# Tuning a minibinder against a VOC domain-containing protein

The target is a VOC domain-containing protein from Gammaproteobacteria.

Target sequence: MFSLDSIVLYVEDVQRSMAFYAKAFNCEPKLLSPTFAALDFASNVKITLKQTDALTPASTVKGGGTELSIPVTDKEMLDSLFDKWSQQGVEFAQEREESVYGINFVAIDPDGHRIRIFS

Starting binder: LRERIKALFEEKRKQFRKNFIGPGGFIVKEALNAFIEAYFGEKPKPVTYQELLEDLKEMFDNNIDFFKKEKGIASKLKRLKKEYVKRLEELIN

Predicted complex (target, then binder):
């Protein structure tokens, strides 16, 4: 059994991504160094942002190939979050609908990383 | 002077490897690694030595705040900040 310490999301622009997550999750991202930041909205795993062109070892794969799956308490909370993110101009890969995940929607961050909210 | 400061940062990179082995260790080591690369890598940011000192303090403070509820990491960072800043101040003053 392994314990996951952190996830590194590849991003084109760390400041842009920090602003997105700060606004979307009402959190306080920390710029830990010029090309590396950490997000503070998840309780059980550290989610970090690393500038793609500053990766070691270098990567030819850009960000955007991930999906964060985040449950919320109920439909009322889900609707509220959807309305908030819609008003903020967040792009969606899927608007609210009922599916095998229950009522859910899928937002897209500036680099194409997906955020699925479900209840 | 720049060469001596670069040598200090390389010494501290090794110190971080030794001090931050467990959970959260990757994050603090990556933060220092990225800091050193930004100021002493292939395309270094053009800063004065006083600006470098202030940026170093800010880097430590942001990492300390991020780990503020993880006392082991935060305490080590606070101790290392004091040592690192003192050493750098001695070199640039």
């Amino acid at each position: 059994m392994f314990s996951l310490d952190s996830i590194v999301l590849y991003v084109e622009d760390v400041q842009r991504s920090m602003a997105f997550y700060a606004k979307a999750f009402n959190c306080e991202p920390k710029l830990l160094s010029p090309t590396f930041a950490a997000l503070d909205f998840a309780s059980n795993v550290k989610i970090t942002l690393k500038q793609t062109d500053a990766l070691t070892p270098a990567s030819t794969v850009k960000g955007g190939g991930t999906e964060l799956s985040i449950p919320v308490t109920d439909k009322e909370m889900l609707d509220s979050l959807f309305d908030k993110w819609s008003q903020q101009g967040v792009e969606f890969a899927q608007e609210r609908e009922e599916s095998v995940y229950g009522i859910n929607f899928v937002a897209i961050d500036p680099d194409g990383h997906r955020i699925r909210i479900f209840s | 002077l720049r060469e001596r400061i670069k040598a200090l940062f390389e010494e501290k990179r090794k110190q971080f490897r030794k001090n931050f082995i467990g959970p959260g260790g990757f994050i603090v080591k990556e933060a220092l690694n990225a800091f050193i690369e930004a100021y002493f890598g292939e395309k270094p940011k053009p800063v004065t030595y006083q600006e470098l000192l202030e940026d170093l303090k800010e880097m430590f403070d942001n990492n300390i705040d991020f780990f503020k509820k993880e006392k082991g990491i935060a305490s080590k960072l606070k101790r290392l900040k004091k040592e690192y800043v003192k050493r750098l101040e001695e070199l640039i003053n």

Every structure and binding outcome here comes from prediction, and none has been measured.

## Round 1: I27T and A31I

In binder helix 2, I27 rests against target S6, F36, K46 and T48, and A31 against target L32. The mutant is predicted to bind worse than the start, which remains the current lead.

The binder shifts, T27 finds no stable partner and I31 only grazes target L32. Threonine probably covers too little of isoleucine's patch, though extra bulk at 31 could also move the helix.

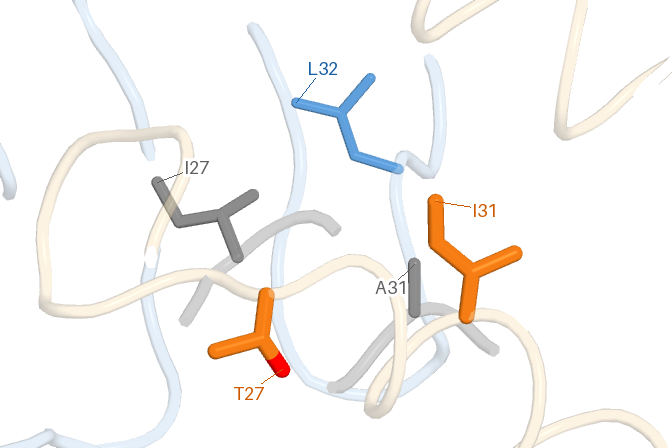
I27T and A31I near target L32, with the old binder overlaid on the new pose (old side chains gray, new orange, target blue). The close-ups each come from a single predicted structure, whose polar contacts are dashed; the text follows the consensus of the predictions, so the two can differ.

## Round 2: N62S and N63Y

These helix 3 asparagines hydrogen-bond to the target backbone, N62 at L31 and N63 at L32. Predicted binding is much weaker, so both mutations are dropped.

The binder can no longer be placed reliably. Serine may be too short and tyrosine too bulky to meet that target strand as the amides do.

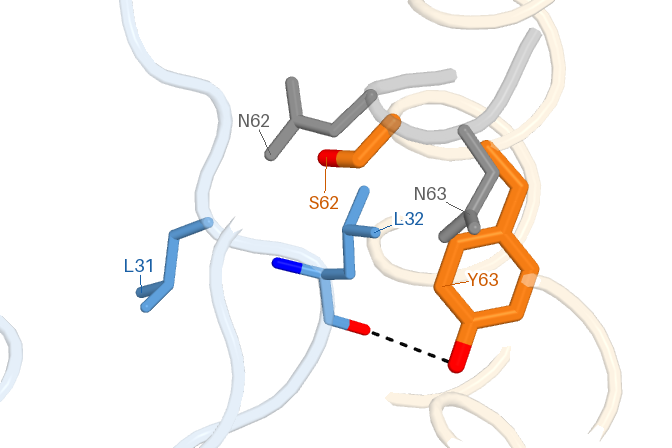
N62S and N63Y beside target L31 and L32.

## Round 3: F67V

F67, in helix 3, leans on target K46. With valine the design is predicted to bind worse, and phenylalanine stays.

V67 makes no lasting contact, and binder G24 loses its backbone hydrogen bond to target D5. A large ring likely reaches the lysine's hydrocarbon stem where valine cannot.

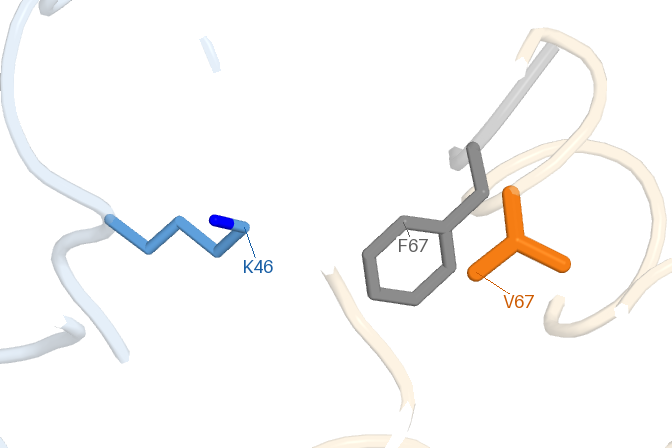
F67V beside target K46.

## Round 4: P23A and Y39H

Loop residue P23 brushes target D5, while Y39 in helix 2 brushes target P34. The pair weakens predicted binding and is discarded.

A23 still skims target D5, but H39 has no consistent contact. Such small changes explain little, although removing proline might loosen the loop.

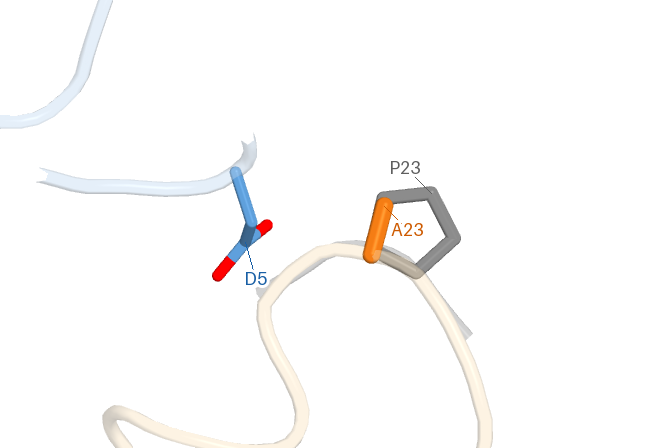
P23A near target D5.

## Round 5: A38Q and E70K

Binder A38, in helix 2, sits against target P34, and loop residue E70 forms a salt bridge with target K46. This variant is predicted to bind far worse, leaving the current lead in place.

No dependable binding arrangement emerges. Repulsion between K70 and target K46 is plausible, but glutamine's share cannot be separated out.

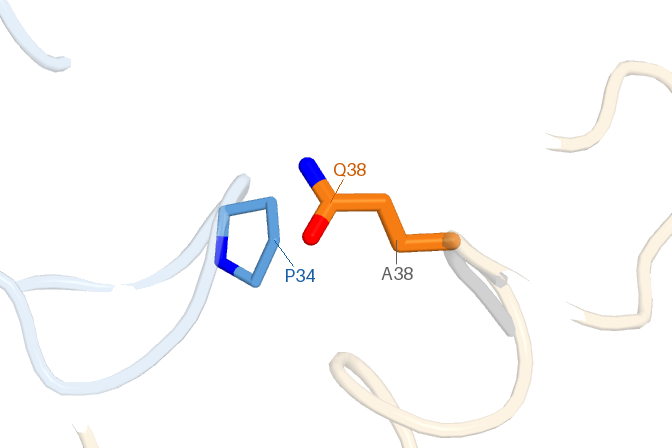
A38Q near target P34, with the variant overlaid on the earlier pose.

## Round 6: D65G and E70N

D65 in helix 3 pairs with target K30, as E70 does with target K46. Predicted binding is weaker, so both acids stay.

Neither replacement holds onto the target. Losing two salt bridges is the likely cost, and glycine may also destabilize the helix.

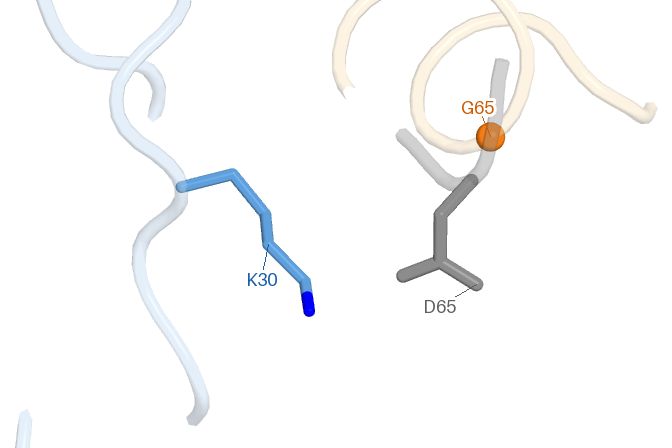
D65G beside target K30.

## Round 7: A34D and A38Y

In helix 2, A34 lightly touches target S33, P34, T35 and K50, while A38 meets target P34. The mutant is predicted to bind much better and becomes the current lead.

D34 hydrogen-bonds to target S33 and T35, including the T35 backbone, nestles against F36 and forms a salt bridge with K50. Y38 covers target P34 and T35. Nearby, binder A31 gains a backbone hydrogen bond to target S33, and binder F35 meets target P34. Aspartate seems well matched to polar groups that an alanine side chain cannot satisfy, though the two mutations share the credit.

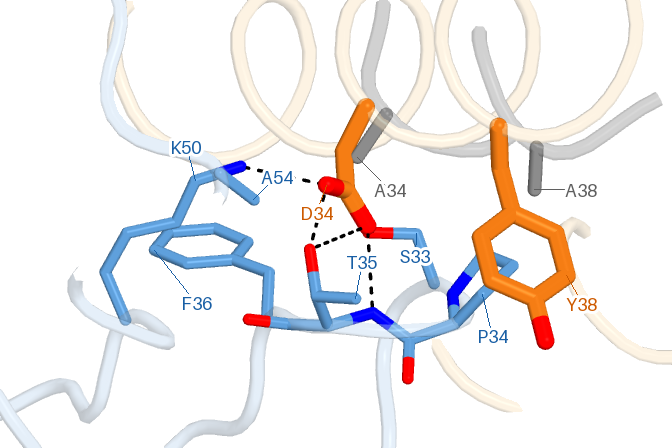
A34D and A38Y with target S33, P34, T35, F36, K50 and A54.

## Round 8: Y38H and N63L

Y38 spans target P34 and T35, and N63 bonds to the backbone of target L32. Predicted binding is weaker than for the current lead, and neither mutation is kept.

H38 reaches only target P34. L63 still touches target L32, but its side chain cannot hydrogen-bond. Either loss could be responsible.

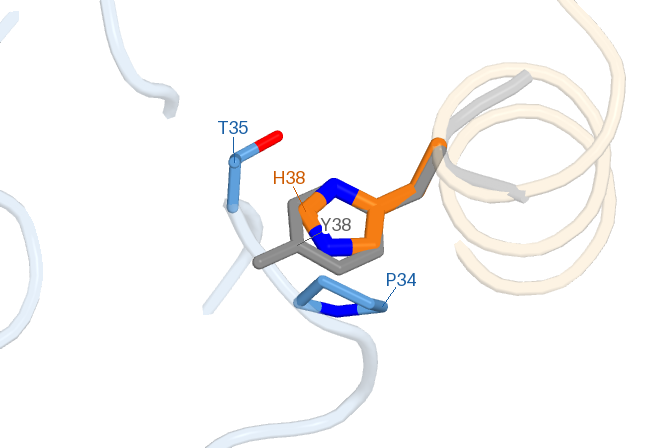
Y38H beside target P34 and T35.

## Round 9: G24Y and D34L

Loop residue G24 bonds through its backbone to target D5, while D34 engages target S33, T35, F36 and K50. The result is predicted to bind worse and is set aside.

Y24 keeps the backbone bond and adds contact with target K46. L34 lies against target F36 and K50 without any of aspartate's polar bonds, suggesting that hydrophobic contact is a poor substitute here.

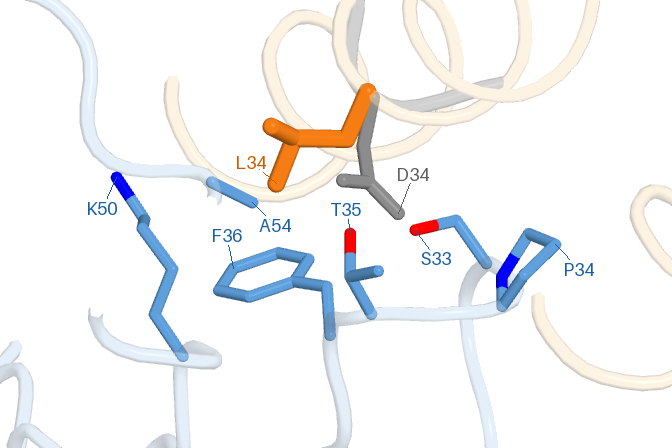
D34L with target S33, P34, T35, F36, K50 and A54.

## Round 10: Y39V and N63W

Y39 only skims target P34, whereas N63 both touches and hydrogen-bonds to target L32. Predicted binding is far weaker, so the current lead stands.

W63 preserves both interactions, and V39 has no stable contact. Binder Y38 slips off target T35, and binder F66 off target L32. Disturbed neighbors may contribute, but the contacts do not fully explain so large a drop.

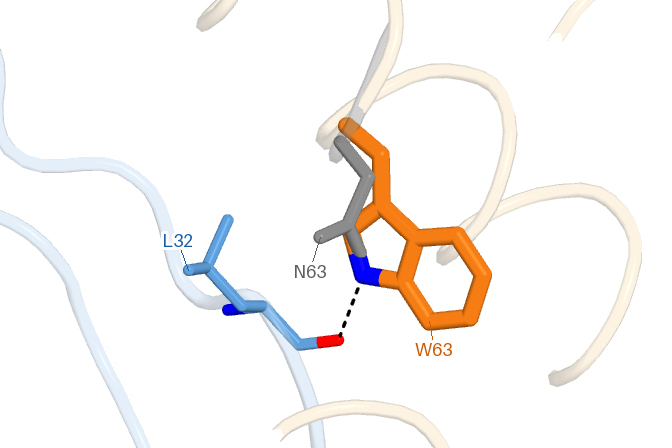
N63W beside target L32.

## Round 11: K12Q

K12 lies in helix 1 and has no persistent contact with the target. The glutamine version is predicted to bind better, and K12Q joins A34D and A38Y in the current lead.

Q12 does not engage the target either, so contacts offer no explanation. An indirect effect on overall charge or helix stability is possible.

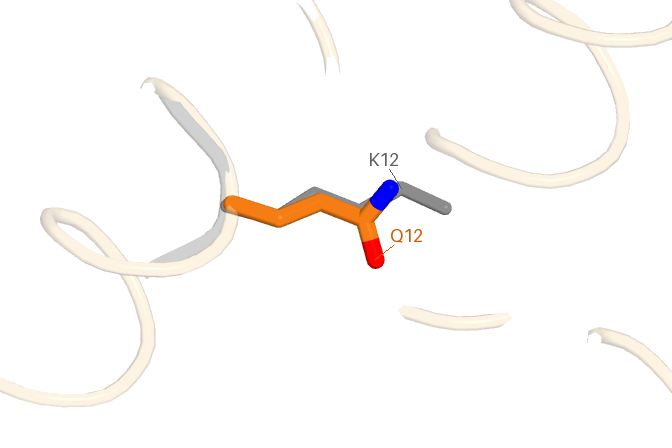
K12Q, with no target residue close enough to draw.

## Round 12: N33T and Y39W

Both helix 2 residues make only glancing contact, N33 with target T56 and Y39 with target P34. Together the mutations make predicted binding much weaker, and they are dropped.

T33 loses its light touch, while W39 still grazes target P34. These contacts leave the size of the effect unexplained.

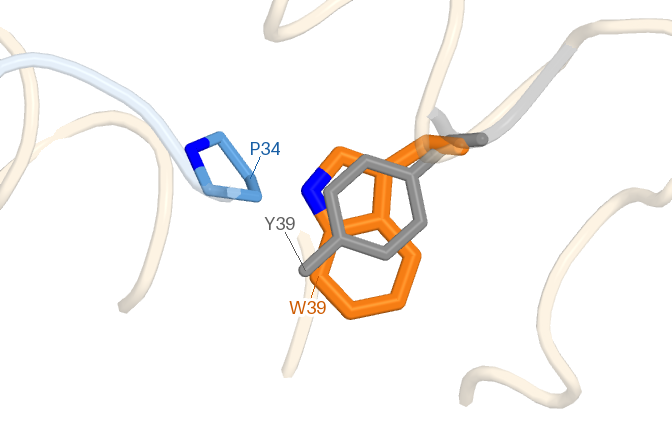
Y39W near target P34.

## Round 13: N62Y and D65N

N62 bonds to the backbone of target L31, and D65 pairs with target K30. The variant is predicted to bind much worse, so it goes no further.

Y62 merely brushes target L31 and L32, and neutral N65 loses the salt bridge. Helix 3 probably suffers from giving up two polar anchors at once.

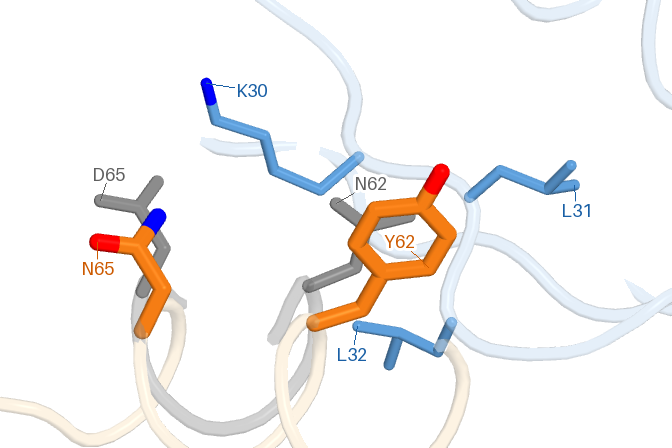
N62Y and D65N with target K30, L31 and L32.

## Round 14: D34R

D34 hydrogen-bonds to target S33 and T35 and pairs with target K50. With arginine, predicted binding is far weaker, and aspartate is retained.

R34 touches target F36 and bonds instead to target T56 and the A54 backbone. This single mutation shows that position 34 matters in the predictions. Arginine likely overshoots the site that aspartate fits, while bringing positive charge near target K50.

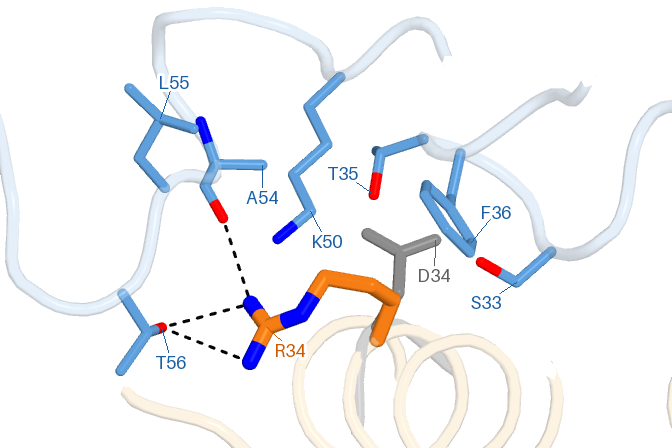
D34R with target S33, T35, F36, K50, A54, L55 and T56.

## Round 15: I27K and E70K

I27 covers target S6, F36, K46 and T48, and E70 pairs with that same K46. The double mutant is predicted to bind far worse and is rejected.

K27 makes just a hydrogen bond to target S6, and K70 switches to target D5. Binder G24 loses its bond to D5, and binder E30 lets go of target F36 and K50. The new polar contacts apparently cannot repay the lost packing and charge pairing.

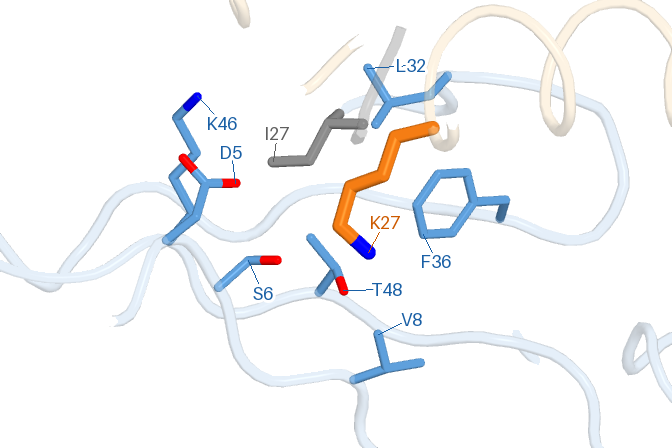
I27K with target D5, S6, V8, L32, F36, K46 and T48.

## Round 16: E30P and A31R

E30 lies against target F36 and pairs with K50, while A31 touches target L32 and bonds through its backbone to S33. Predicted binding is much weaker, and the current lead is unchanged.

The prediction gives no reliable placement. Proline may distort helix 2, and arginine may not fit where alanine sits so close to the target.

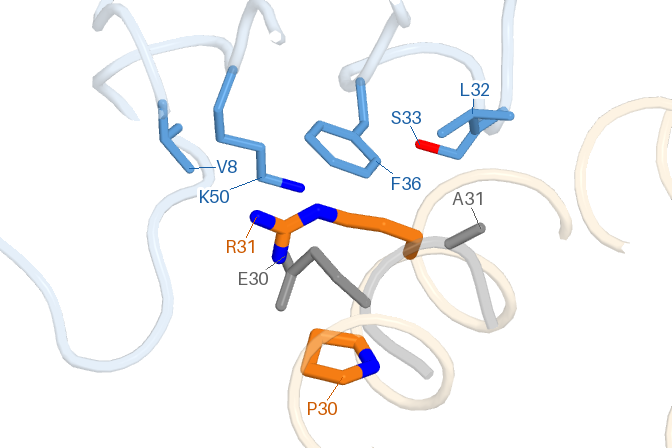
E30P and A31R with target V8, L32, S33, F36 and K50.

## The final design

The best design is the one from round 11, carrying K12Q, A34D and A38Y. It is predicted to bind much better than the start, with a confidently modelled interface.

Final binder: LRERIKALFEEQRKQFRKNFIGPGGFIVKEALNDFIEYYFGEKPKPVTYQELLEDLKEMFDNNIDFFKKEKGIASKLKRLKKEYVKRLEELIN

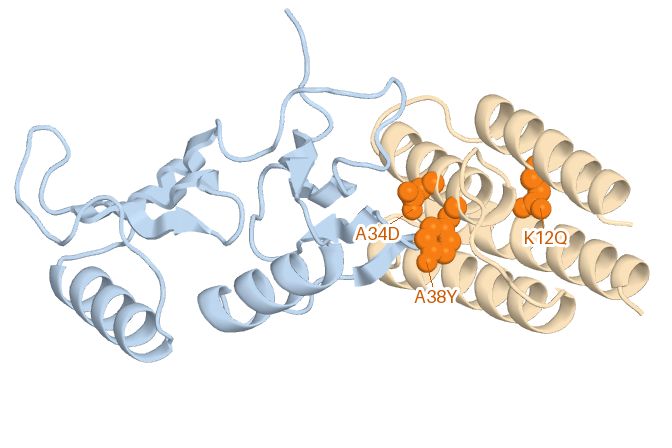
The final complex, with the target pale blue, the binder pale orange and the mutated side chains as orange spheres.

## What this target wants

On binder helix 2, the predictions favor a short acid at 34 for target S33, T35 and K50, together with tyrosine at 38 over target P34 and T35. They also favor keeping hydrophobic I27, acidic E30 and small A31.

On helix 3 and the following loop, they favor asparagines at 62 and 63 for the target L31 and L32 backbone, and acids at 65 and 70 for target K30 and K46. Binder F66 and F67 supply aromatic packing, although F66 is never varied.

The predictions argue against arginine at 34 and valine at 67. Less certainly, because these mutations come in pairs, they discourage lysine at 70, polar residues at 27, proline at 30, bulk at 31, 62 or 63, and replacing Y39 despite its slight contact.